# A nanobody against the helical face of a phage tail assembly protein

The site considered here, on a phage tail assembly protein from *Rhizobium radiobacter*, is built from helices and the loops leading into them. Hydrocarbon side chains lie among small polar groups and acidic residues, so a binder must cover the nonpolar surface without stranding the polar atoms beside it. All structures and outcomes below are computed rather than measured, with effects on binding inferred from how well each predicted complex is rated.

The target sequence is: MRVDLDHPIIVAGRTLDAINVREPGRSAFEMIAAVSEPTQADTLNFVSRLSGLSVAAIRKLHPSDLARTGEAVSHELENARRRLRARKGLSS

The starting nanobody is: EVQLVESGGGLVQAGGSLRLSCVASGIISSDSLMAWYRQPPGNERDWVATIYDGETAYADSVKGRFTVSRDNAKNTLYLQMNSLEPEDTATYYCWDFQYMIWGQGTLVTVSS

This is the structural model for those sequences.
């Protein structure tokens, strides 16, 4: 899922105007899903893992763009959950 | 499980004011990002306002009219809406970044 930034940031000397949030693989999904009561630091790490950006870069985001990026992460986690449930249903 | 519950919506005439509340059922860090979004009838959900570690930001369409604040002791996020316009008619949603969750929404209708 692509998130176009309303407030581009500078990362490693380059302008970043979009974030690509990827759907997690099984291992990443299970690691994230195992955290039942995430801290804010946990959630920043989830975003870092699925965007490929460092936590330091993510902390530079304007609050509105951070909220939209977090929403995209939630969406991709739900896609992964549905995919895993669909495979389970087919094998039963 | 943390849940967000919005309240304070209703019918108001243009030029009027409303205050929305969003109460969290669990503990949310005082430096967590919380936001208000709104979905006008038949349209996509749009960002309205954010509070993050005491800093606030607003969409251009609401600057100077809306104020976001939080009361950490009450685990509550507020949106004060003044000088309301018919274009502000929407379902208003609370969002929390830490848990990546939405509230159920509260309907605001602004009549001309």

Residues are numbered sequentially along each chain, without an antibody numbering scheme. In the starting model, the nanobody's CDR3 loop lies across the target helices bearing Thr43 and Leu66 and reaches the loop at Pro38. CDR1, CDR2 and part of the framework meet the surface from Pro63 to Ala67, while framework Trp102 rests on the target's Glu71. A script chooses the mutations, and each design is made from and compared with the incumbent, the best design so far. Mutations always refer to the nanobody.

## CDR3 and its neighbours across the helices

The first design combines S32D in CDR1 with Q98A in CDR3, and the modelled interface is essentially unchanged. Ser32 hydrogen-bonds to the target's Gln40, which aspartate only grazes. Ala98 gives up glutamine's hydrogen bond to the backbone of target Pro38, but still packs against Thr39 and bonds to Thr43 through its own backbone. The binder's Tyr99 also gains contact with target Glu37. Neither lost bond appears essential, and the starting design remains the incumbent.

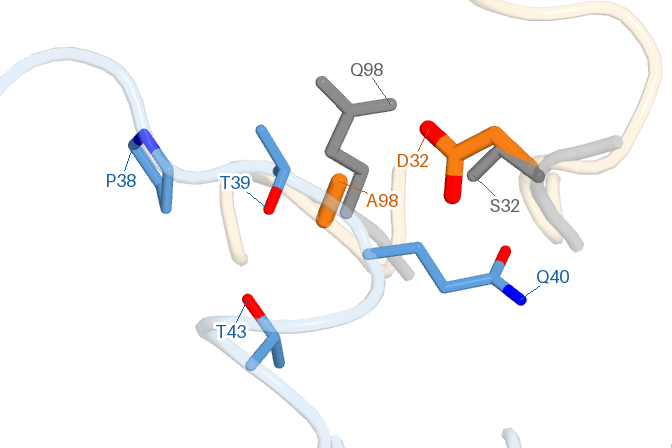
Q98A and S32D beside target Pro38, Thr39, Gln40 and Thr43, with old side chains in gray, new ones in orange and target residues in blue. Here and below, any dashes link polar atoms that lie close in one sampled model; some don't hold up in repeat predictions, and the text doesn't count them.

With Y52R in CDR2 and F97P in CDR3, the design underperforms badly in silico, yielding no reliable pose. In the incumbent, Tyr52 rests on the target's Pro63, and Phe97 fills a largely nonpolar patch formed by target Thr43, Leu44, Val47, Leu66 and Gly70. Proline would reach less far and constrain the loop, while arginine brings charge to a hydrophobic contact. Either could be responsible.

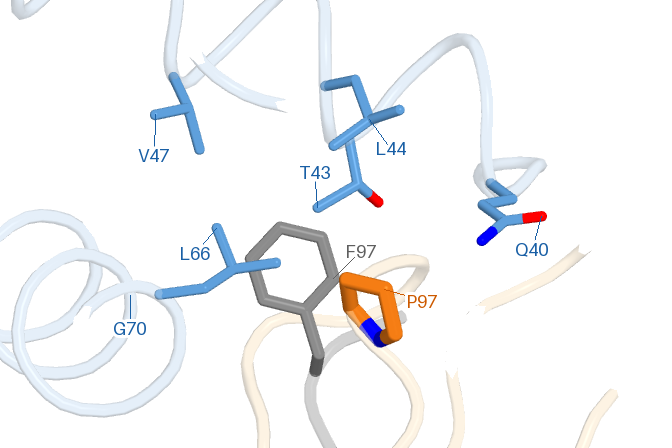
F97P with target Gln40, Thr43, Leu44, Val47, Leu66 and Gly70.

Q98W and M100Y, both in CDR3, make the modelled interface deteriorate sharply, and the nanobody can no longer be placed with confidence. The flexible Met100 lies against target Thr43, Val73 and Ser74, with Gln98 also next to Thr43. Rigid rings at both positions may be more than this stretch of helix can accommodate.

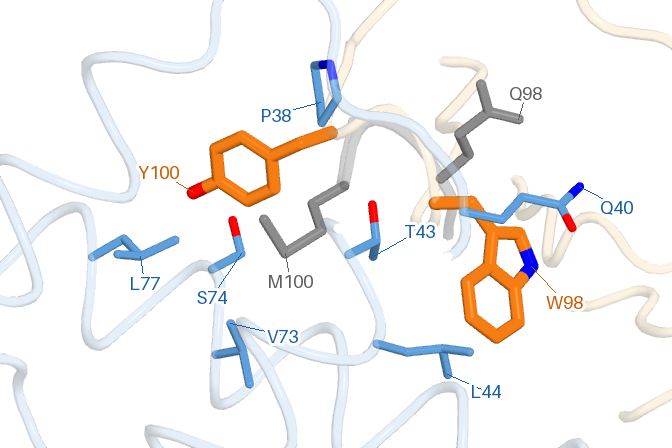
M100Y and Q98W near target Pro38, Thr43, Val73 and Ser74.

The pairing of L33I in CDR1 with F97S also falls far behind the incumbent in silico, leaving the pose uncertain. Leu33 packs against target Pro63, Leu66 and Ala67, so it shares Leu66 with Phe97. Serine would leave much of the nonpolar patch uncovered, although the altered branching of isoleucine may contribute too.

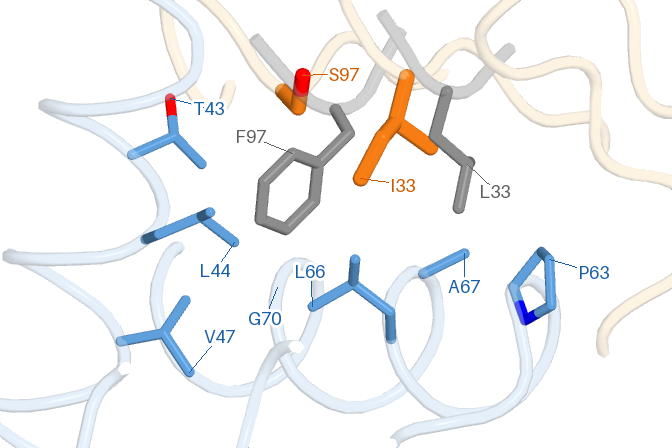
F97S and L33I with target Thr43, Leu44, Val47, Pro63, Leu66 and Ala67.

D31Q in CDR1, together with W95L and F97H in CDR3, produces a severe deterioration and no credible modelled complex. Asp31 only brushes the target's Gln40, but Trp95 covers target Gly70 and Glu71, where the absence of a side chain on glycine lets a broad ring approach the helix. Shrinking that ring while making position 97 more polar plausibly undermines the central packing.

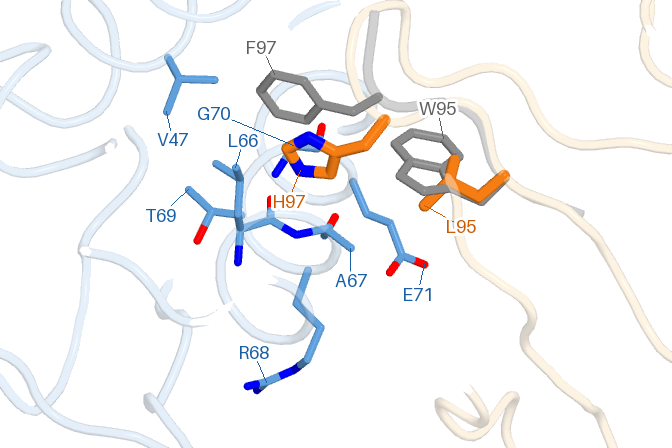
F97H and W95L, laid onto the earlier design's pose, near target Val47, Leu66, Gly70 and Glu71.

## The Pro38 loop and the adjoining helices

D31N and Y99F leave the design level with the incumbent in silico, and neither is retained. Asn31 stays as marginal to target Gln40 as aspartate is. At CDR3 position 99, phenylalanine preserves tyrosine's packing on target Pro38 and also meets Glu37. Aromatic rings stack well against proline, and the hydroxyl seems dispensable here.

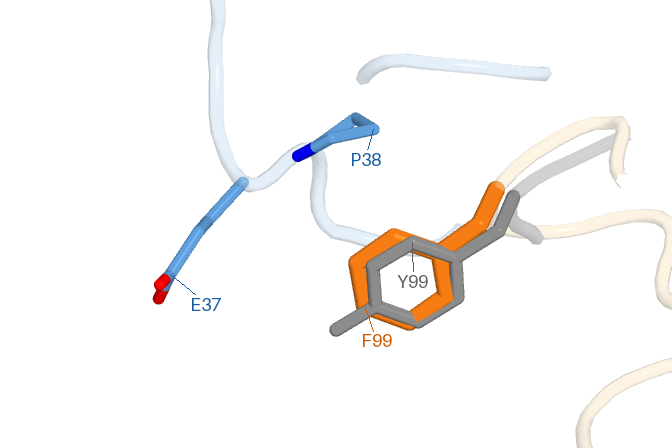
Y99F beside target Glu37 and Pro38.

When Q98L, Y99F and M100R are introduced together, the modelled interface deteriorates greatly and no dependable pose emerges. Since Y99F has just been tolerated, suspicion falls on the other mutations. Arg100 would put a charge beside the target's Val73, and Leu98 would set a branched hydrocarbon where glutamine bonds to the Pro38 backbone.

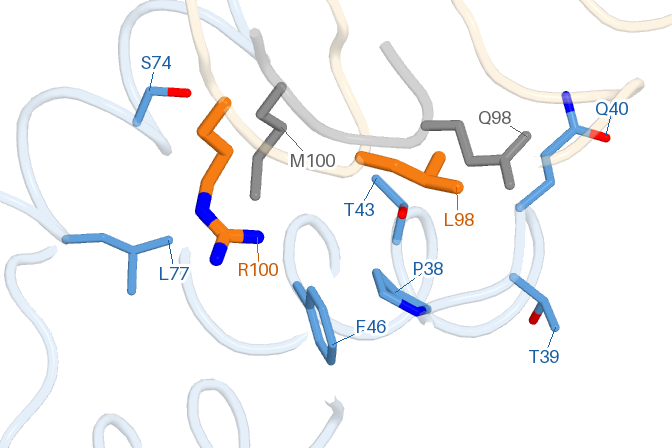
M100R and Q98L near target Pro38, Thr39, Thr43 and Ser74.

A design carrying S32T and F97Y underperforms by a wide margin in silico, with its placement unresolved. Threonine retains the hydroxyl that Ser32 offers to target Gln40. Tyr97, however, would push a hydroxyl toward the patch around target Leu44, Val47 and Leu66, where a hydrogen-bond partner may be hard to find.

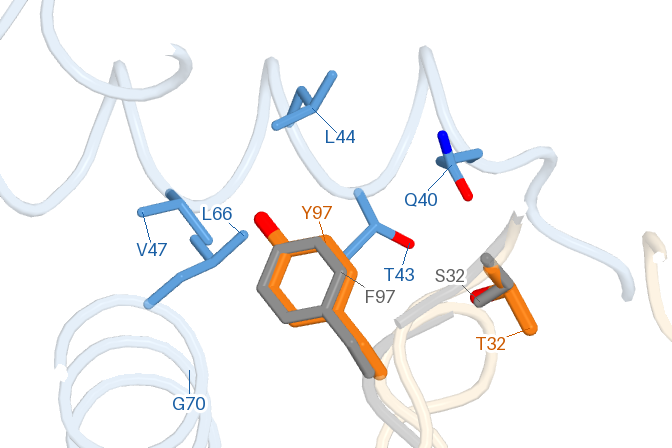
F97Y and S32T with target Gln40, Leu44, Val47 and Leu66.

F97Y recurs alongside S32N and Y52E, and the modelled interface again deteriorates steeply, without a trustworthy pose. Glutamate would replace the ring on target Pro63 with a charge, and asparagine would alter the contact with Gln40. The shared mutation suggests that tyrosine suits position 97 poorly, though it is never tested alone.

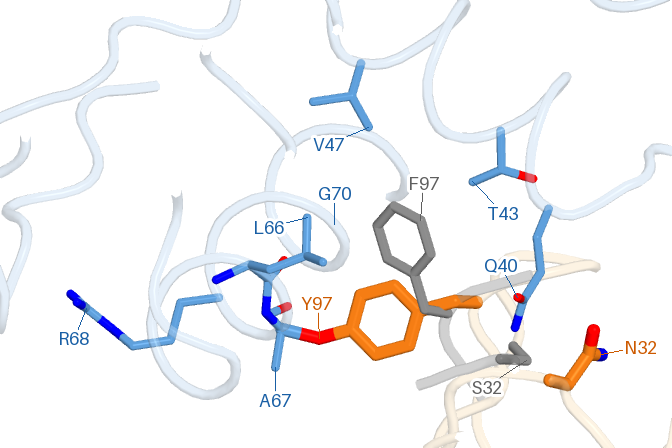
F97Y and S32N with target Gln40, Thr43, Val47 and Leu66.

With S29A in CDR1, Q98A and M100L, the modelled interface improves. Position 29 has no steady contact before or after, and Ala98 again keeps its contacts with target Thr39 and Thr43. Leu100 still packs on Thr43, but trades methionine's packing on target Val73 and Ser74 for contact with Gly70 and a backbone hydrogen bond to Ser74. The binder's Tyr52 now reaches target Gln40, and Tyr99 reaches Glu37. Because Q98A appeared in a neutral design, a better fit of leucine between the helices is a likely but unproven explanation. All three mutations pass into the new incumbent.

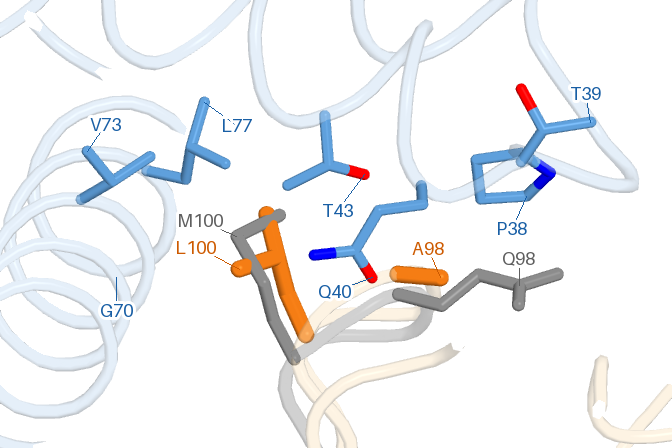
M100L and Q98A near target Thr39, Thr43, Gly70 and Val73.

## The surface from Gln40 to Pro63

L33T and A98H cause this incumbent's modelled interface to deteriorate substantially. Leu33 packs on target Pro63, Leu66 and Ala67 and now bonds through its backbone to Gln40, whereas the shorter threonine keeps only Leu66. The binder's Tyr52 and Phe97 also lose hold of Gln40. His98 restores a hydrogen bond to the target's Pro38 backbone and packs on that residue, but these gains seem not to offset the losses around Gln40.

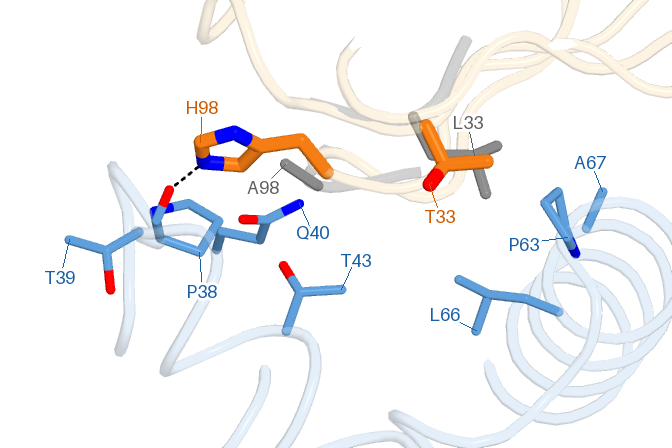
A98H and L33T with target Pro38, Thr39, Gln40, Pro63 and Leu66.

The next design, A57L in CDR2 with Y99V, underperforms heavily in silico. Leucine turns a glancing contact with target His62 into packing on His62 and Pro63, but valine scarcely reaches Pro38 and gives up Glu37. Elsewhere, the binder's Tyr37 loses its hydrogen bond to the target's Ala67 backbone, Thr50 comes off Pro63, and Tyr52 no longer packs on Gln40. Either the missing ring or the added bulk may have unsettled the wider fit.

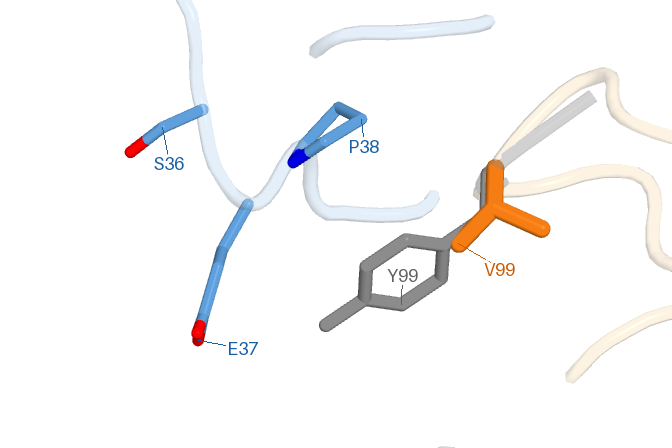
Y99V beside target Ser36, Glu37 and Pro38.

Combining L33Y with F97L yields a design that far outperforms the incumbent in silico. Tyr33 keeps the backbone bond to target Gln40 and the packing on Leu66, while releasing Pro63 and Ala67. Leu97 retains target Gln40, Leu44 and Leu66 but leaves Thr43, Val47 and Gly70. Framework Tyr37 now packs on target Pro63 and Ala67, and its hydrogen bond moves from the Ala67 backbone to that of Pro63. The binder's Trp47 stops packing on target Ser64, and Thr50 on Pro63.

Both mutated residues touch less of the target, so their own contacts do not explain the gain. Enlarging one while shrinking its neighbour may let the nanobody settle differently, with position 97 still nonpolar. The pair is carried forward, and neither can be credited alone.

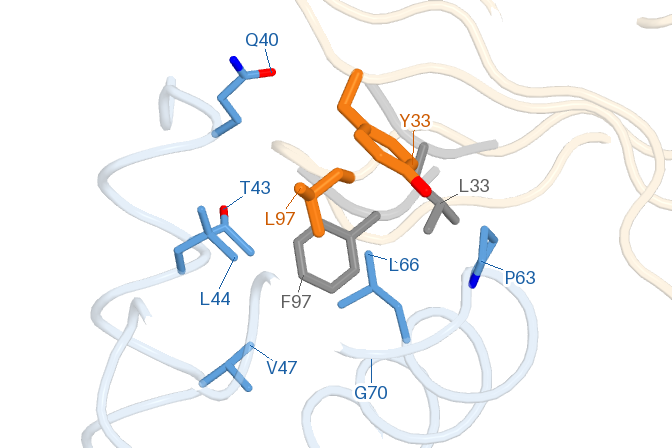
F97L and L33Y with target Gln40, Leu44, Pro63 and Leu66.

## The CDR3 flanks and surrounding loops

Against this new incumbent, S32Y, Y52L and A98D perform far worse in silico and give no convincing pose. Ser32 now only skims target Gln40, but Tyr52 both packs against it and hydrogen-bonds to it, and leucine cannot supply that side-chain bond. Asp98 would also bring negative charge near the target's Glu37. The separate costs remain unknown.

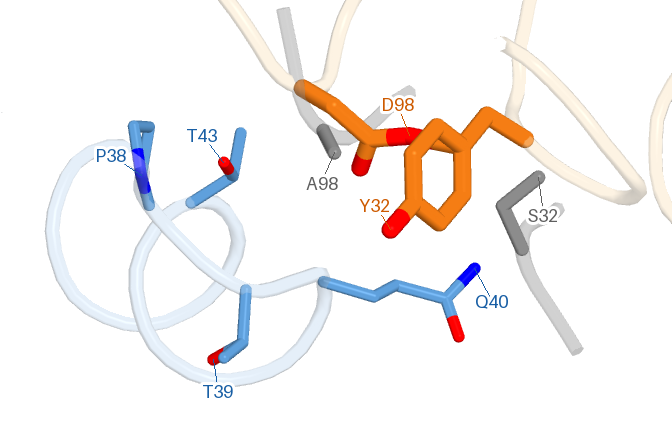
A98D and S32Y near target Pro38, Thr39, Gln40 and Thr43.

With I27N in CDR1 and W95F, the modelled interface deteriorates drastically and the pose becomes unreliable. Ile27 hardly meets target Glu37, whereas Trp95 now lies on target Leu66 and Ala67. A smaller ring may cover that surface inadequately, although asparagine could instead disturb the shape of CDR1.

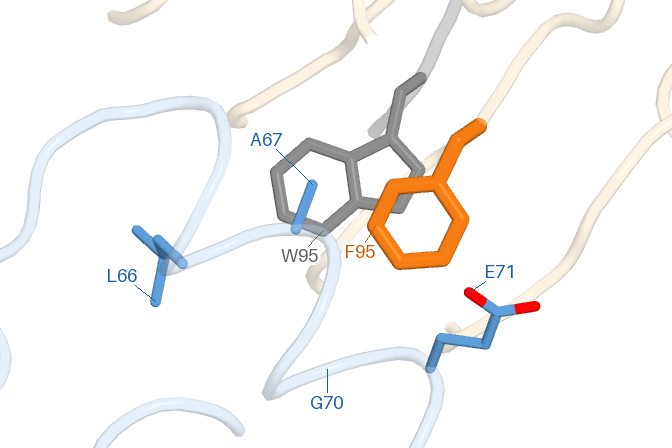
W95F with target Leu66, Ala67, Gly70 and Glu71.

S32K and L100I bring another large decline in silico, with no well-defined complex. In the incumbent, Leu100 fits among target Thr43, Gly70 and Val73. Isoleucine is equally large but branches nearer the backbone, which may spoil the fit. Lysine adds length and charge near target Gln40, so it cannot be excluded as the cause.

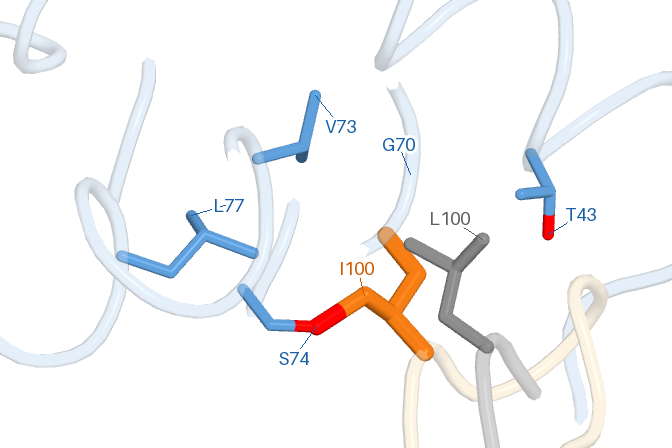
L100I with target Thr43, Gly70, Val73 and Ser74.

Y99N with L100V likewise underperforms severely in silico, and the nanobody's position is left in doubt. Asparagine removes the ring from target Pro38, while valine shortens the reach toward Val73. The result is consistent with a preference for an aromatic residue at 99 and for leucine's shape at 100.

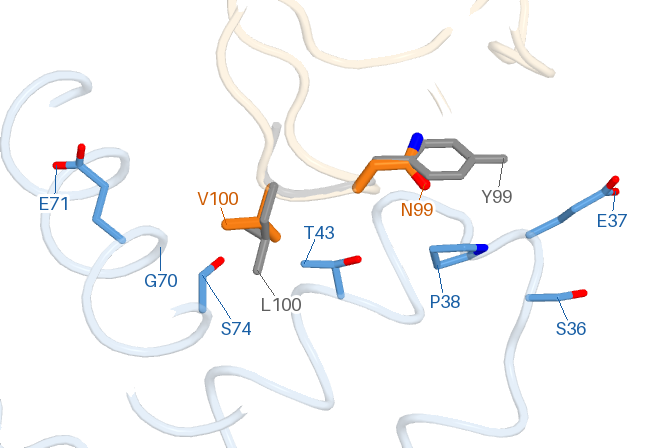
L100V and Y99N, laid onto the earlier design's pose, near target Pro38, Thr43, Gly70 and Ser74.

I27V, T50D and Y99F together make the modelled interface deteriorate markedly, and no secure pose is found. Ile27 and the CDR2 residue Thr50 make only faint contact with target Glu37 and Pro63, respectively, and Y99F was tolerated in an earlier background. The contacts offer little explanation, though aspartate may introduce a poorly solvated charge near Pro63.

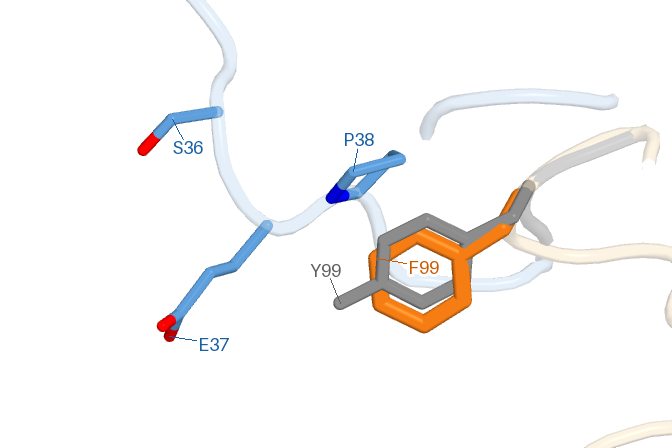
Y99F, laid onto the earlier design's pose, beside target Ser36, Glu37 and Pro38.

## The interface as a whole

The best design carries S29A, L33Y, F97L, Q98A and M100L. It far outperforms the starting nanobody in silico, and its interface is predicted with confidence.

Its sequence is: EVQLVESGGGLVQAGGSLRLSCVASGIIASDSYMAWYRQPPGNERDWVATIYDGETAYADSVKGRFTVSRDNAKNTLYLQMNSLEPEDTATYYCWDLAYLIWGQGTLVTVSS

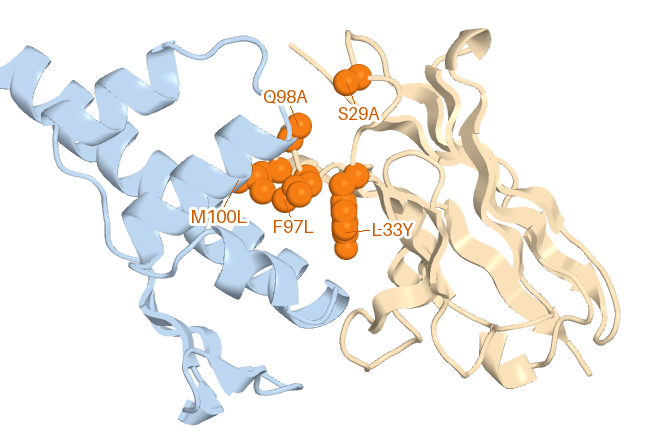
The whole final complex, with the target in pale blue, the binder in pale orange and side chains that differ from the start as orange spheres.

The predictions favor a nonpolar CDR3 core of well-matched shape. The nanobody's Leu97, paired with Tyr33, covers the target's Leu44 and Leu66, while Leu100 sits among Thr43, Gly70 and Val73, and Trp95 lies on Leu66 and Ala67. At the edge, alanine suffices at position 98, whose backbone bonds to target Thr43, and an aromatic ring at 99 suits target Pro38.

Polar contacts surround this core in the model. The binder's Tyr52 and the backbone of Tyr33 engage target Gln40. In the framework, Tyr37 and Trp47 hold the region around target Pro63, and Arg45 and Trp102 meet Glu71 through a salt bridge and a hydrogen bond. These framework residues are never varied, nor is Glu44, which sits close to the like-charged target Asp6.

The predictions disfavor proline or polar groups at 97, and aromatic, charged or β-branched residues at 100. They also argue against bulky or acidic replacements for Ala98, a smaller residue at 95, threonine at 33, charge at 50, and loss of the rings at 52 and 99. Since every design changes several residues at once, these are inferences from combinations rather than isolated effects.